# A nanobody against a Pseudonocardia AMP-binding enzyme domain

A glutamine projects from a helix near the target's C-terminus, flanked by leucines and close to a strand that runs into a loop. The target is an AMP-binding enzyme C-terminal domain-containing protein from Pseudonocardia sp. 73-21, possibly just one domain of it, and the binder is a nanobody.

Target sequence: MVDRYKDIVKSGGKNVSSMRVEAVLHAHPGVLRAAVIGLPHQRWGEAVTAVVVSRPGAVADEKDVLGFCRDRLAGFERPKRVVFADGLPETVGGKVLTYKLRAQLAELYGG

Starting nanobody: QVQLVESGGGSVQAGGSLRLSCAASGSIDEVDVLGWFRQAPGKEREGVAALNTILRRTYYANSVKGRFTVSLDNAKNTVYLQMNSLKPEDTALYYCAAWRGGYDDDMDVSKVQYWGQGTQVTVSA

Folding the sequences together gives this model.
């Protein structure tokens, strides 16, 4: 296991900072919380994927969030998909348990 | 292994309420969706309500939306089904179910890994 212990997604041979992508997502007015993970993908090895908790009353859908990211992130950094959740798995200190998200969503891209 | 023990079934008149409980024990980290199925005599077992414990999403069969609520007490590893505005059509044997979920909100009998023994709910007209 060779990882950086940090928030890096390797997608198409490029390093993507999950923290940078999360910061952009948190700027979206309809996003309450966001977690960015890499998930298995046949073409890219890992695909950048956003898991988003919407603010109450927000009407933004996946297309809107992806469009927001297109204007603010380089192509290789952009999420391929946005999965909406009603909450994120967290420690008491508020750290998102991303391994649980990766395990549950492992088959998102196929198939 | 995961063990599921249901309770709270019984008889009630139409319009009434019941709350079912399902205590989960054992290797609980093997599953991440907890839910309820039901089976009326002569019918196939069908999904009723489920809770994705990772994404915190709840989802329901159309026939029960607005009347039933699924919830989880993490401290007790117990999932509940609050059933309000009960109808005779809700009469069935109710099963607690657990499985490792995917990214969709599907209640597919064939994907269930663990079943409880069932608790009877009877709704009289």
């Amino acid at each position: 296991m060779v990882d950086r212990y940090k928030d890096i997604v390797k997608s198409g041979g490029k390093n993507v900072s999950s923290m940078r992508v999360e910061a952009v997502l948190h700027a979206h007015p309809g996003v309450l919380r966001a977690a960015v993970i890499g998930l298995p993908h046949q073409r890219w090895g890992e695909a950048v994927t956003a898991v988003v908790v919407s603010r109450p009353g927000a009407v933004a859908d996946e297309k809107d969030v992806l469009g927001f990211c297109r204007d603010r992130l380089a192509g290789f950094e952009r999420p391929k998909r946005v999965v909406f959740a009603d909450g994120l798995p967290e420690t008491v200190g508020g750290k998102v348990l991303t391994y649980k998200l990766r395990a549950q969503l492992a088959e998102l891209y196929g198939g | 292994q995961v063990q599921l023990v249901e309770s709270g079934g019984g008889s009630v008149q139409a319009g009434g309420s019941l709350r079912l409980s399902c205590a989960a024990s054992g290797s609980i980290d093997e599953v991440d969706v907890l839910g309820w199925f039901r089976q009326a005599p002569g019918k196939e077992r069908e999904g009723v309500a489920a809770l994705n414990t990772i994404l915190r999403r709840t989802y329901y069969a159309n026939s029960v939306k607005g009347r039933f609520t699924v919830s989880l007490d993490n401290a007790k590893n117990t999932v509940y089904l609050q059933m309000n505005s009960l109808k005779p059509e809700d009469t069935a044997l109710y099963y607690c179910a657990a499985w490792r979920g995917g990214y969709d909100d599907d209640m597919d009998v064939s994907k269930v890994q663990y079943w409880g023994q069932g608790t009877q709910v009877t709704v009289s007209a």

Numbering is sequential along each chain rather than by an antibody scheme. Every structure and outcome here is a computed prediction, with no laboratory measurement behind it.

That glutamine is the target's Gln104, and the binder's Asp32 (CDR1), Asn52 and Ile54 (CDR2) initially meet it. Binder residues 55 to 57 follow the target's strand and loop from Phe84 to Gly87, while CDR3's Tyr103 rests on the target's Leu105 and Leu108. Each step is compared with the working design, the best so far.

## Step 1: L55P

L55P renders the binder far less potent in the prediction. Leu55 in CDR2 packs on the target's Ala85 and forms backbone hydrogen bonds with Asp86 and Gly87. The variant cannot be placed reliably. Proline lacks an amide hydrogen and restricts the backbone, which probably disrupts this pairing.

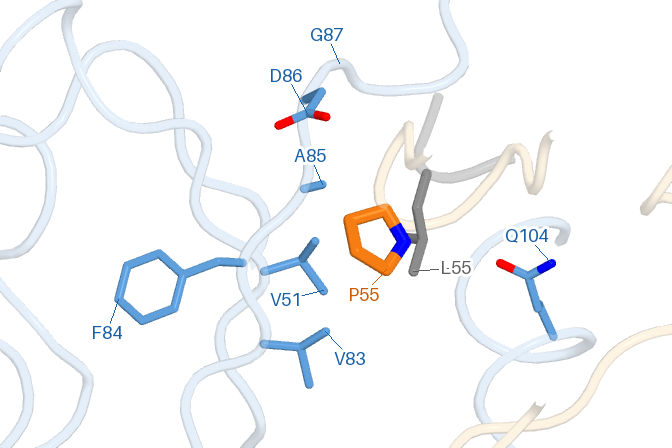
L55P laid onto the earlier pose near the target's Ala85, Asp86 and Gly87, with the old side chain gray, the new one orange and target residues blue. Only one of the repeated predictions is pictured each time, with dashes for its possible hydrogen bonds; a bond that most other predictions lack is treated as absent in the text.

## Step 2: I54V

Predicted binding after I54V is on par with the working design, which stays unchanged. Valine keeps this CDR2 position's contacts with the target's Pro89, Lys100, Leu101 and Gln104, though the binder's Arg56 loses Asp86. A slightly smaller branched hydrophobe apparently suffices.

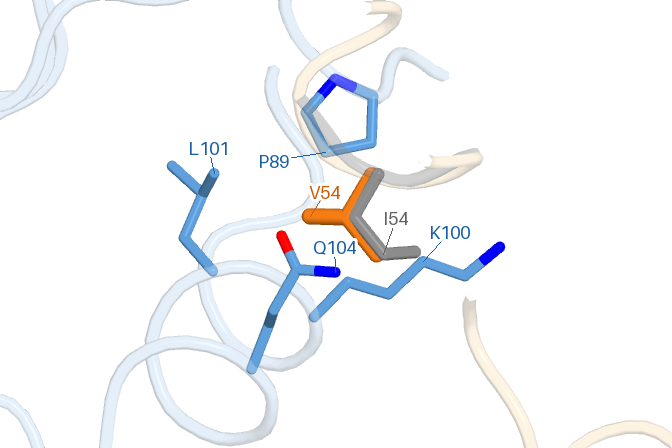
I54V beside the target's Pro89, Lys100, Leu101 and Gln104.

## Step 3: N52S+R56H

N52S+R56H is a large predicted regression. In CDR2, Asn52 hydrogen-bonds to the target's Gln104 and Arg56 lies against Asp86 and Gly87. With both shortened, no dependable pose emerges. Lost reach or lost positive charge could matter, but the substitutions cannot be separated.

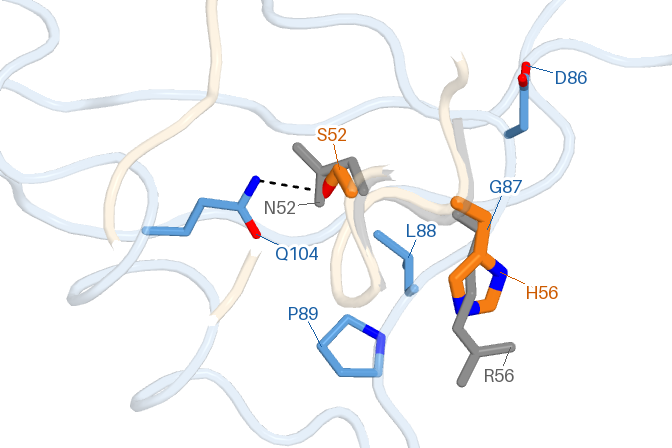
N52S+R56H with the target's Asp86, Gly87 and Gln104.

## Step 4: N52Y

The N52Y form is predicted to grip the target far less tightly. Asparagine's hydrogen bond to the target's Gln104 gives way to a glancing contact, and the binder's Tyr103 reaches Val83 without making up the loss. The ring seems poorly shaped to replace a compact amide here.

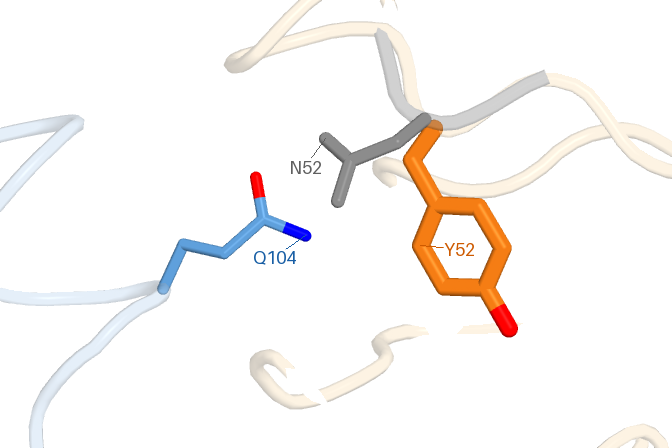
N52Y beside the target's Gln104.

## Step 5: Y103Q

Y103Q lowers predicted potency. The CDR3 tyrosine packs on the target's Leu105 and Leu108, whereas glutamine only brushes them and Gln104. The binder's Leu55 gains Gln104, but Arg57 stops packing on Ala85 and Asp86. A flexible polar chain probably covers the leucines less well than a ring.

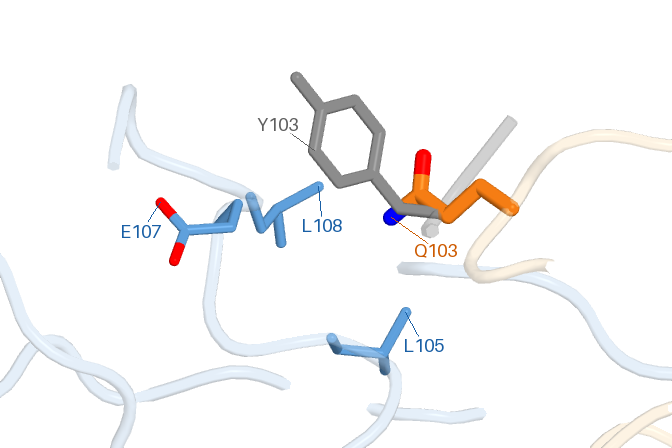
Y103Q near the target's Leu105, Glu107 and Leu108.

## Step 6: R57H

Modelled binding after R57H matches the working design, so arginine stays. Histidine preserves this CDR2 position's hydrogen bond to the target's Phe84 backbone and its packing on Ala85 and Asp86. The binder's Leu55 gains Gln104 and Tyr103 gains Val83, with no net benefit. Arginine's full charge appears dispensable.

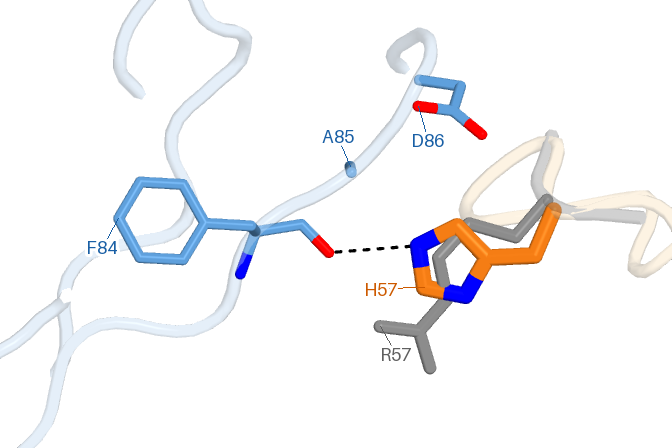
R57H along the target's Phe84, Ala85 and Asp86.

## Step 7: D32T

D32T is a predicted improvement and enters the working design. Aspartate in CDR1 only packs against the target's Gln104, while threonine also hydrogen-bonds to it. The binder's Gly101 gains a backbone hydrogen bond to Gln104, as Asn52 loses its bond there and Ile54 loses Pro89. A small neutral hydroxyl seems to favor a better arrangement around the glutamine.

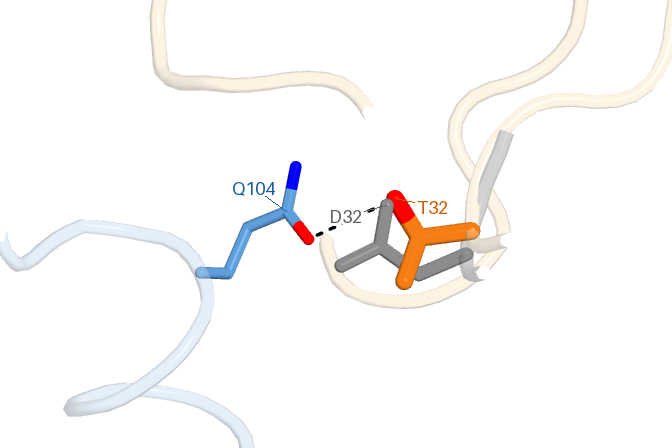
D32T beside the target's Gln104.

## Step 8: Y103W

The Y103W form is expected to grip about as tightly, and it is not adopted. The binder's Tyr103 now covers the target's Val83, Leu105 and Leu108. Tryptophan retains only Leu108, and the binder's Arg57 loses Ala85. Aromatic cover of Leu108 may be enough.

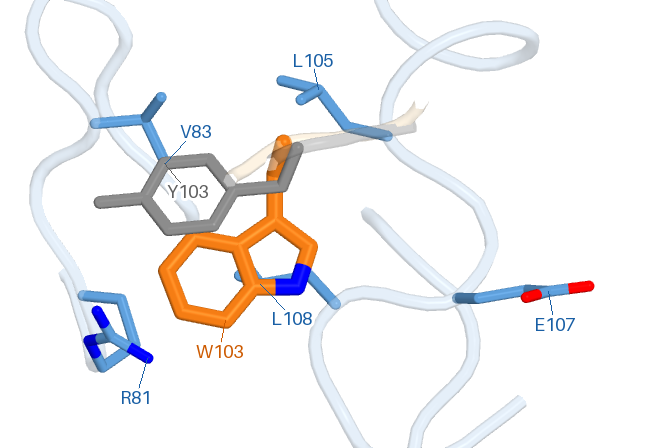
Y103W near the target's Val83, Leu105 and Leu108.

## Step 9: G102L

G102L makes the binder less potent in the model. Gly102 in CDR3 hydrogen-bonds through its backbone to the target's Gln104. Leucine loses that bond and merely grazes Gln104 and Glu107, while the binder's Leu55 gains Gln104 and Arg57 loses Ala85. A hydrophobic side chain may suit these polar neighbors poorly.

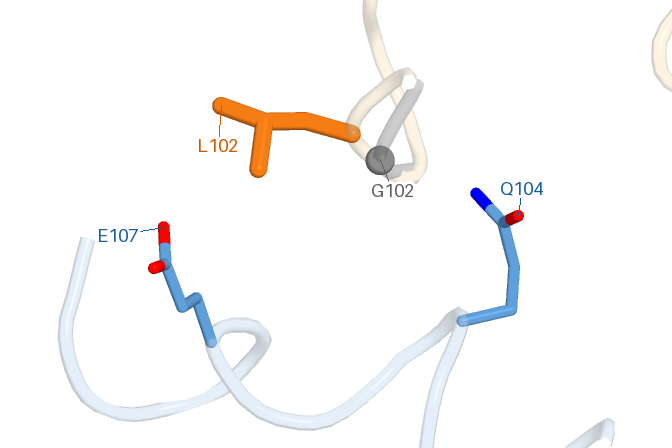
G102L near the target's Gln104 and Glu107.

## Step 10: Y103R

Predicted binding after Y103R is far worse than the working design's. Arginine abandons the target's Val83, Leu105 and Leu108, making only marginal contact with Glu107 and Gly110. The binder's Gly101 also loses its bond to Gln104. Charge is probably a poor match for this nonpolar patch, and CDR3 seems to loosen with it.

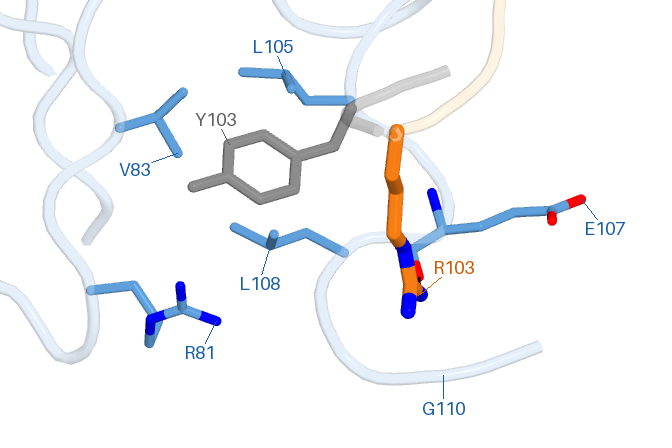
Y103R with the target's Val83, Leu105, Glu107, Leu108 and Gly110.

## Step 11: I54D+G101H

I54D+G101H marks a steep predicted regression. The binder's Ile54 packs on the target's Lys100, Leu101 and Gln104, and its Gly101 bonds to Gln104 through the backbone. The variant has no trustworthy pose. Either charge in a hydrophobic contact or added bulk in CDR3 could be responsible.

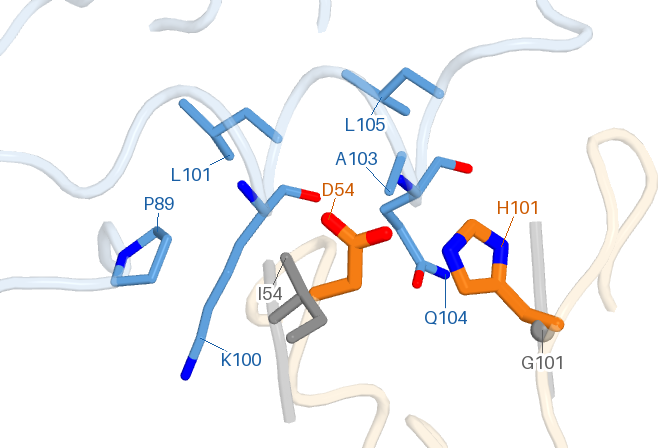
I54D+G101H laid onto the earlier pose near the target's Lys100, Leu101 and Gln104.

## Step 12: G102D

The G102D form has a weaker predicted grip. Aspartate keeps glycine's backbone bond to the target's Gln104, while the binder's Leu55 gains Gln104 and Arg57 loses Ala85. These contacts do not clearly explain the decline, though repulsion from the target's Glu107 is possible.

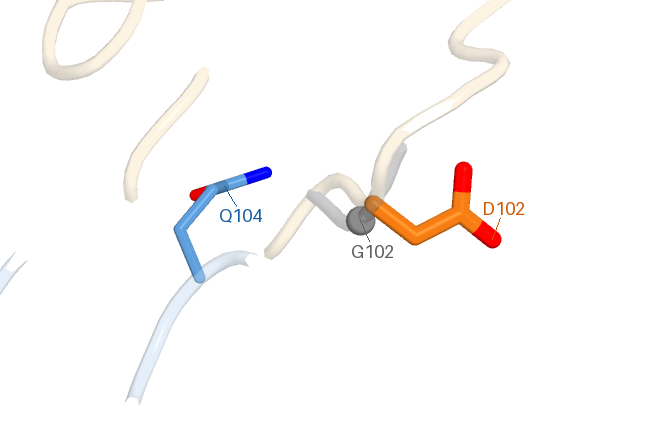
G102D beside the target's Gln104.

## Step 13: G101H+Y103L

G101H+Y103L leaves the binder far less potent by prediction. In CDR3, histidine loses glycine's backbone bond to the target's Gln104, and leucine keeps Leu108 but not Val83 or Leu105. The binder's Gly102 also loses its bond to Gln104, and Thr32 its packing there. The arrangement around the glutamine weakens, though neither substitution can be singled out.

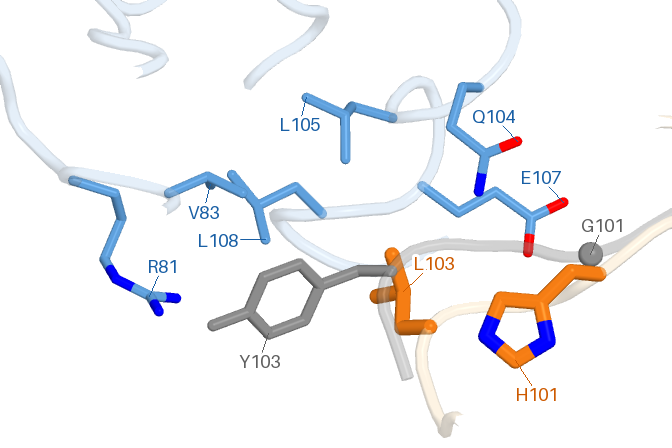
G101H+Y103L near the target's Val83, Gln104, Leu105 and Leu108.

## Step 14: I54Y

Computed binding after I54Y falls far below the working design's. Isoleucine fits against the target's Lys100, Leu101 and Gln104, but tyrosine yields no reliable placement. Since valine is tolerated, the likely problem is a ring too large for the space.

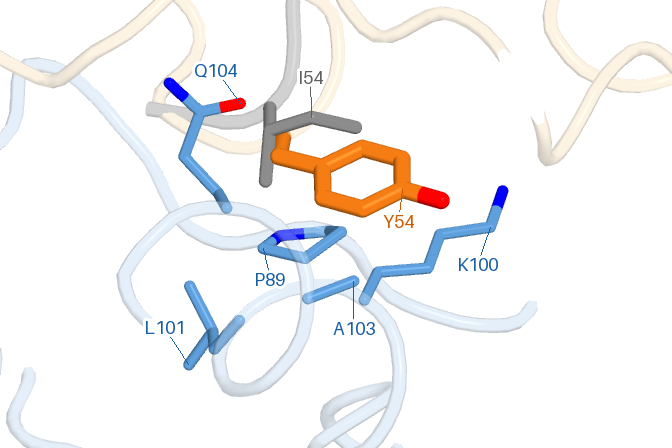
I54Y near the target's Lys100, Leu101 and Gln104.

## Step 15: L55F

L55F is a large regression in the model. Phenylalanine keeps the target's Ala85 and adds Val83, Leu101, Gln104 and Leu105, but leucine's backbone bonds to Asp86 and Gly87 disappear. The binder's Thr32 and Arg57 also lose their bonds to Gln104 and Phe84. The ring apparently gains packing by pulling the binder out of register.

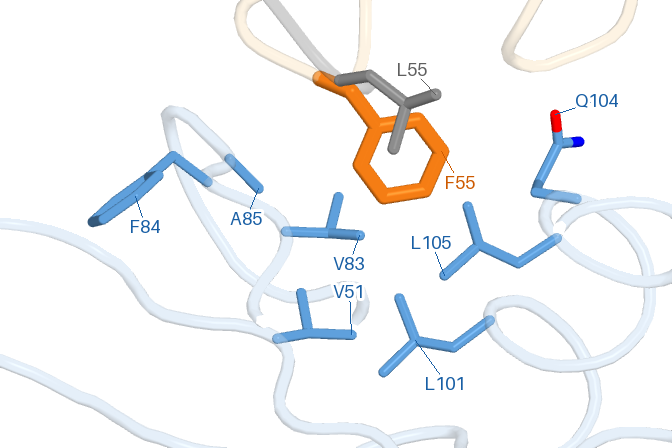
L55F, with the old binder laid onto the new pose, near the target's Val83, Ala85, Leu101, Gln104 and Leu105.

## Step 16: R56K+G102N

The R56K+G102N form is predicted to grip more tightly and becomes the working design. In CDR2, lysine keeps arginine's charge and its packing on the target's Asp86 and Gly87. In CDR3, asparagine keeps glycine's backbone bond to Gln104. These unchanged contacts do not explain the gain, and neither substitution can take sole credit.

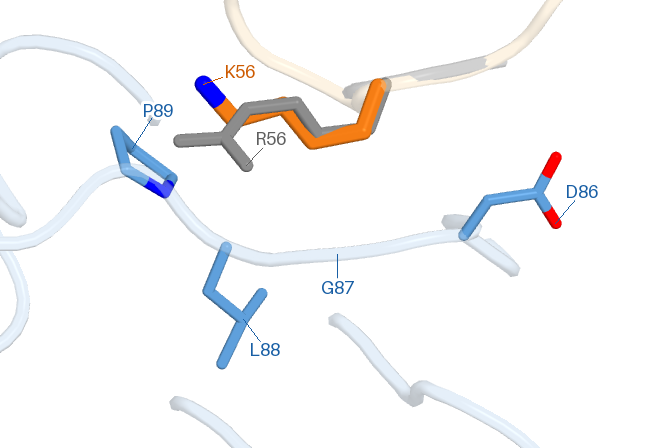
R56K beside the target's Asp86, Gly87, Leu88 and Pro89.

## Step 17: R100L+Y103W

R100L+Y103W reduces predicted potency. The binder's Arg100 in CDR3 only skims the target's Ala103, and leucine makes no lasting contact. Tryptophan keeps tyrosine's contact with Leu108 and adds Glu107. Y103W alone is neutral in step 8, which casts suspicion on R100L, but the background has since changed.

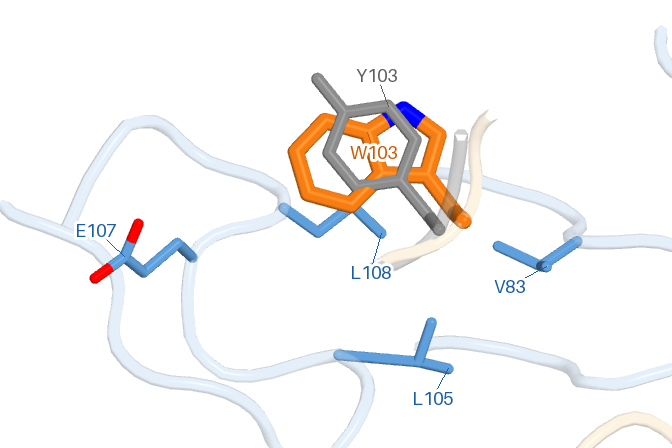
Y103W near the target's Leu105, Glu107 and Leu108.

## Step 18: G101N

Predicted binding after G101N is far worse than the working design's. Asparagine retains this CDR3 position's backbone bond to the target's Gln104, and the binder's Leu55 and Tyr103 gain Gln104 and Leu105, respectively. The contacts do not account for the loss. The loop may need glycine's small size or backbone freedom.

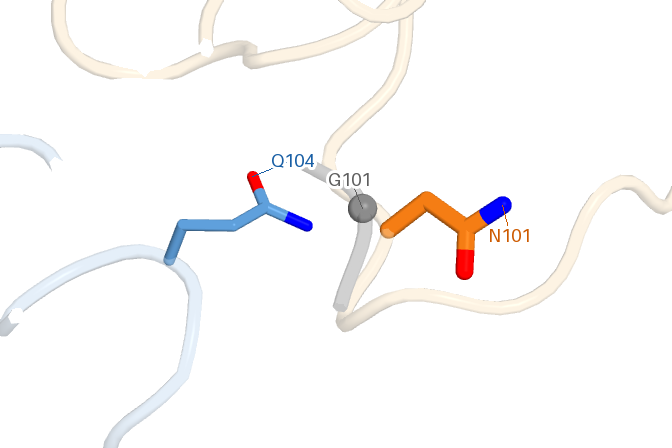
G101N beside the target's Gln104.

## The resulting design: D32T+R56K+G102N

The best design carries D32T+R56K+G102N. Its predicted binding is far better than the starting nanobody's, and its interface is modelled with confidence.

Final nanobody: QVQLVESGGGSVQAGGSLRLSCAASGSIDEVTVLGWFRQAPGKEREGVAALNTILKRTYYANSVKGRFTVSLDNAKNTVYLQMNSLKPEDTALYYCAAWRGNYDDDMDVSKVQYWGQGTQVTVSA

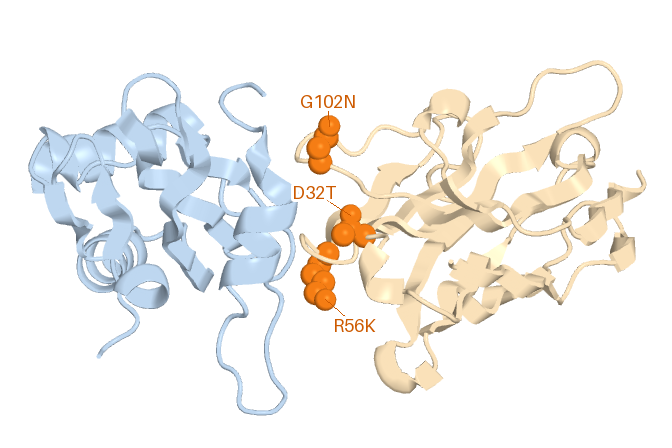
The whole final complex, with the target pale blue, the binder pale orange and side chains that differ from the start as orange spheres.

## What this target wants

The predictions favor surrounding the target's Gln104 with hydrogen bonds, from the binder's Thr32 and the backbone of positions 101 and 102. They favor glycine at binder position 101. Position 102 accepts asparagine, tested only alongside Lys56, while leucine and aspartate fare worse.

Along the target's Phe84 to Gly87, they favor preserving CDR2's register: leucine at 55 with its backbone bonds intact, lysine or arginine at 56, and arginine or histidine at 57 to bond to the Phe84 backbone. Binder position 54 suits isoleucine or valine against the target's Lys100 and Leu101, and binder position 103 suits tyrosine, or possibly tryptophan, over Leu108.

The predictions disfavor proline at binder position 55, the large rings tried at 52, 54 and 55, and flexible polar or charged chains at 103. Extra packing is not expected to help when it costs the hydrogen bonds that align the binder.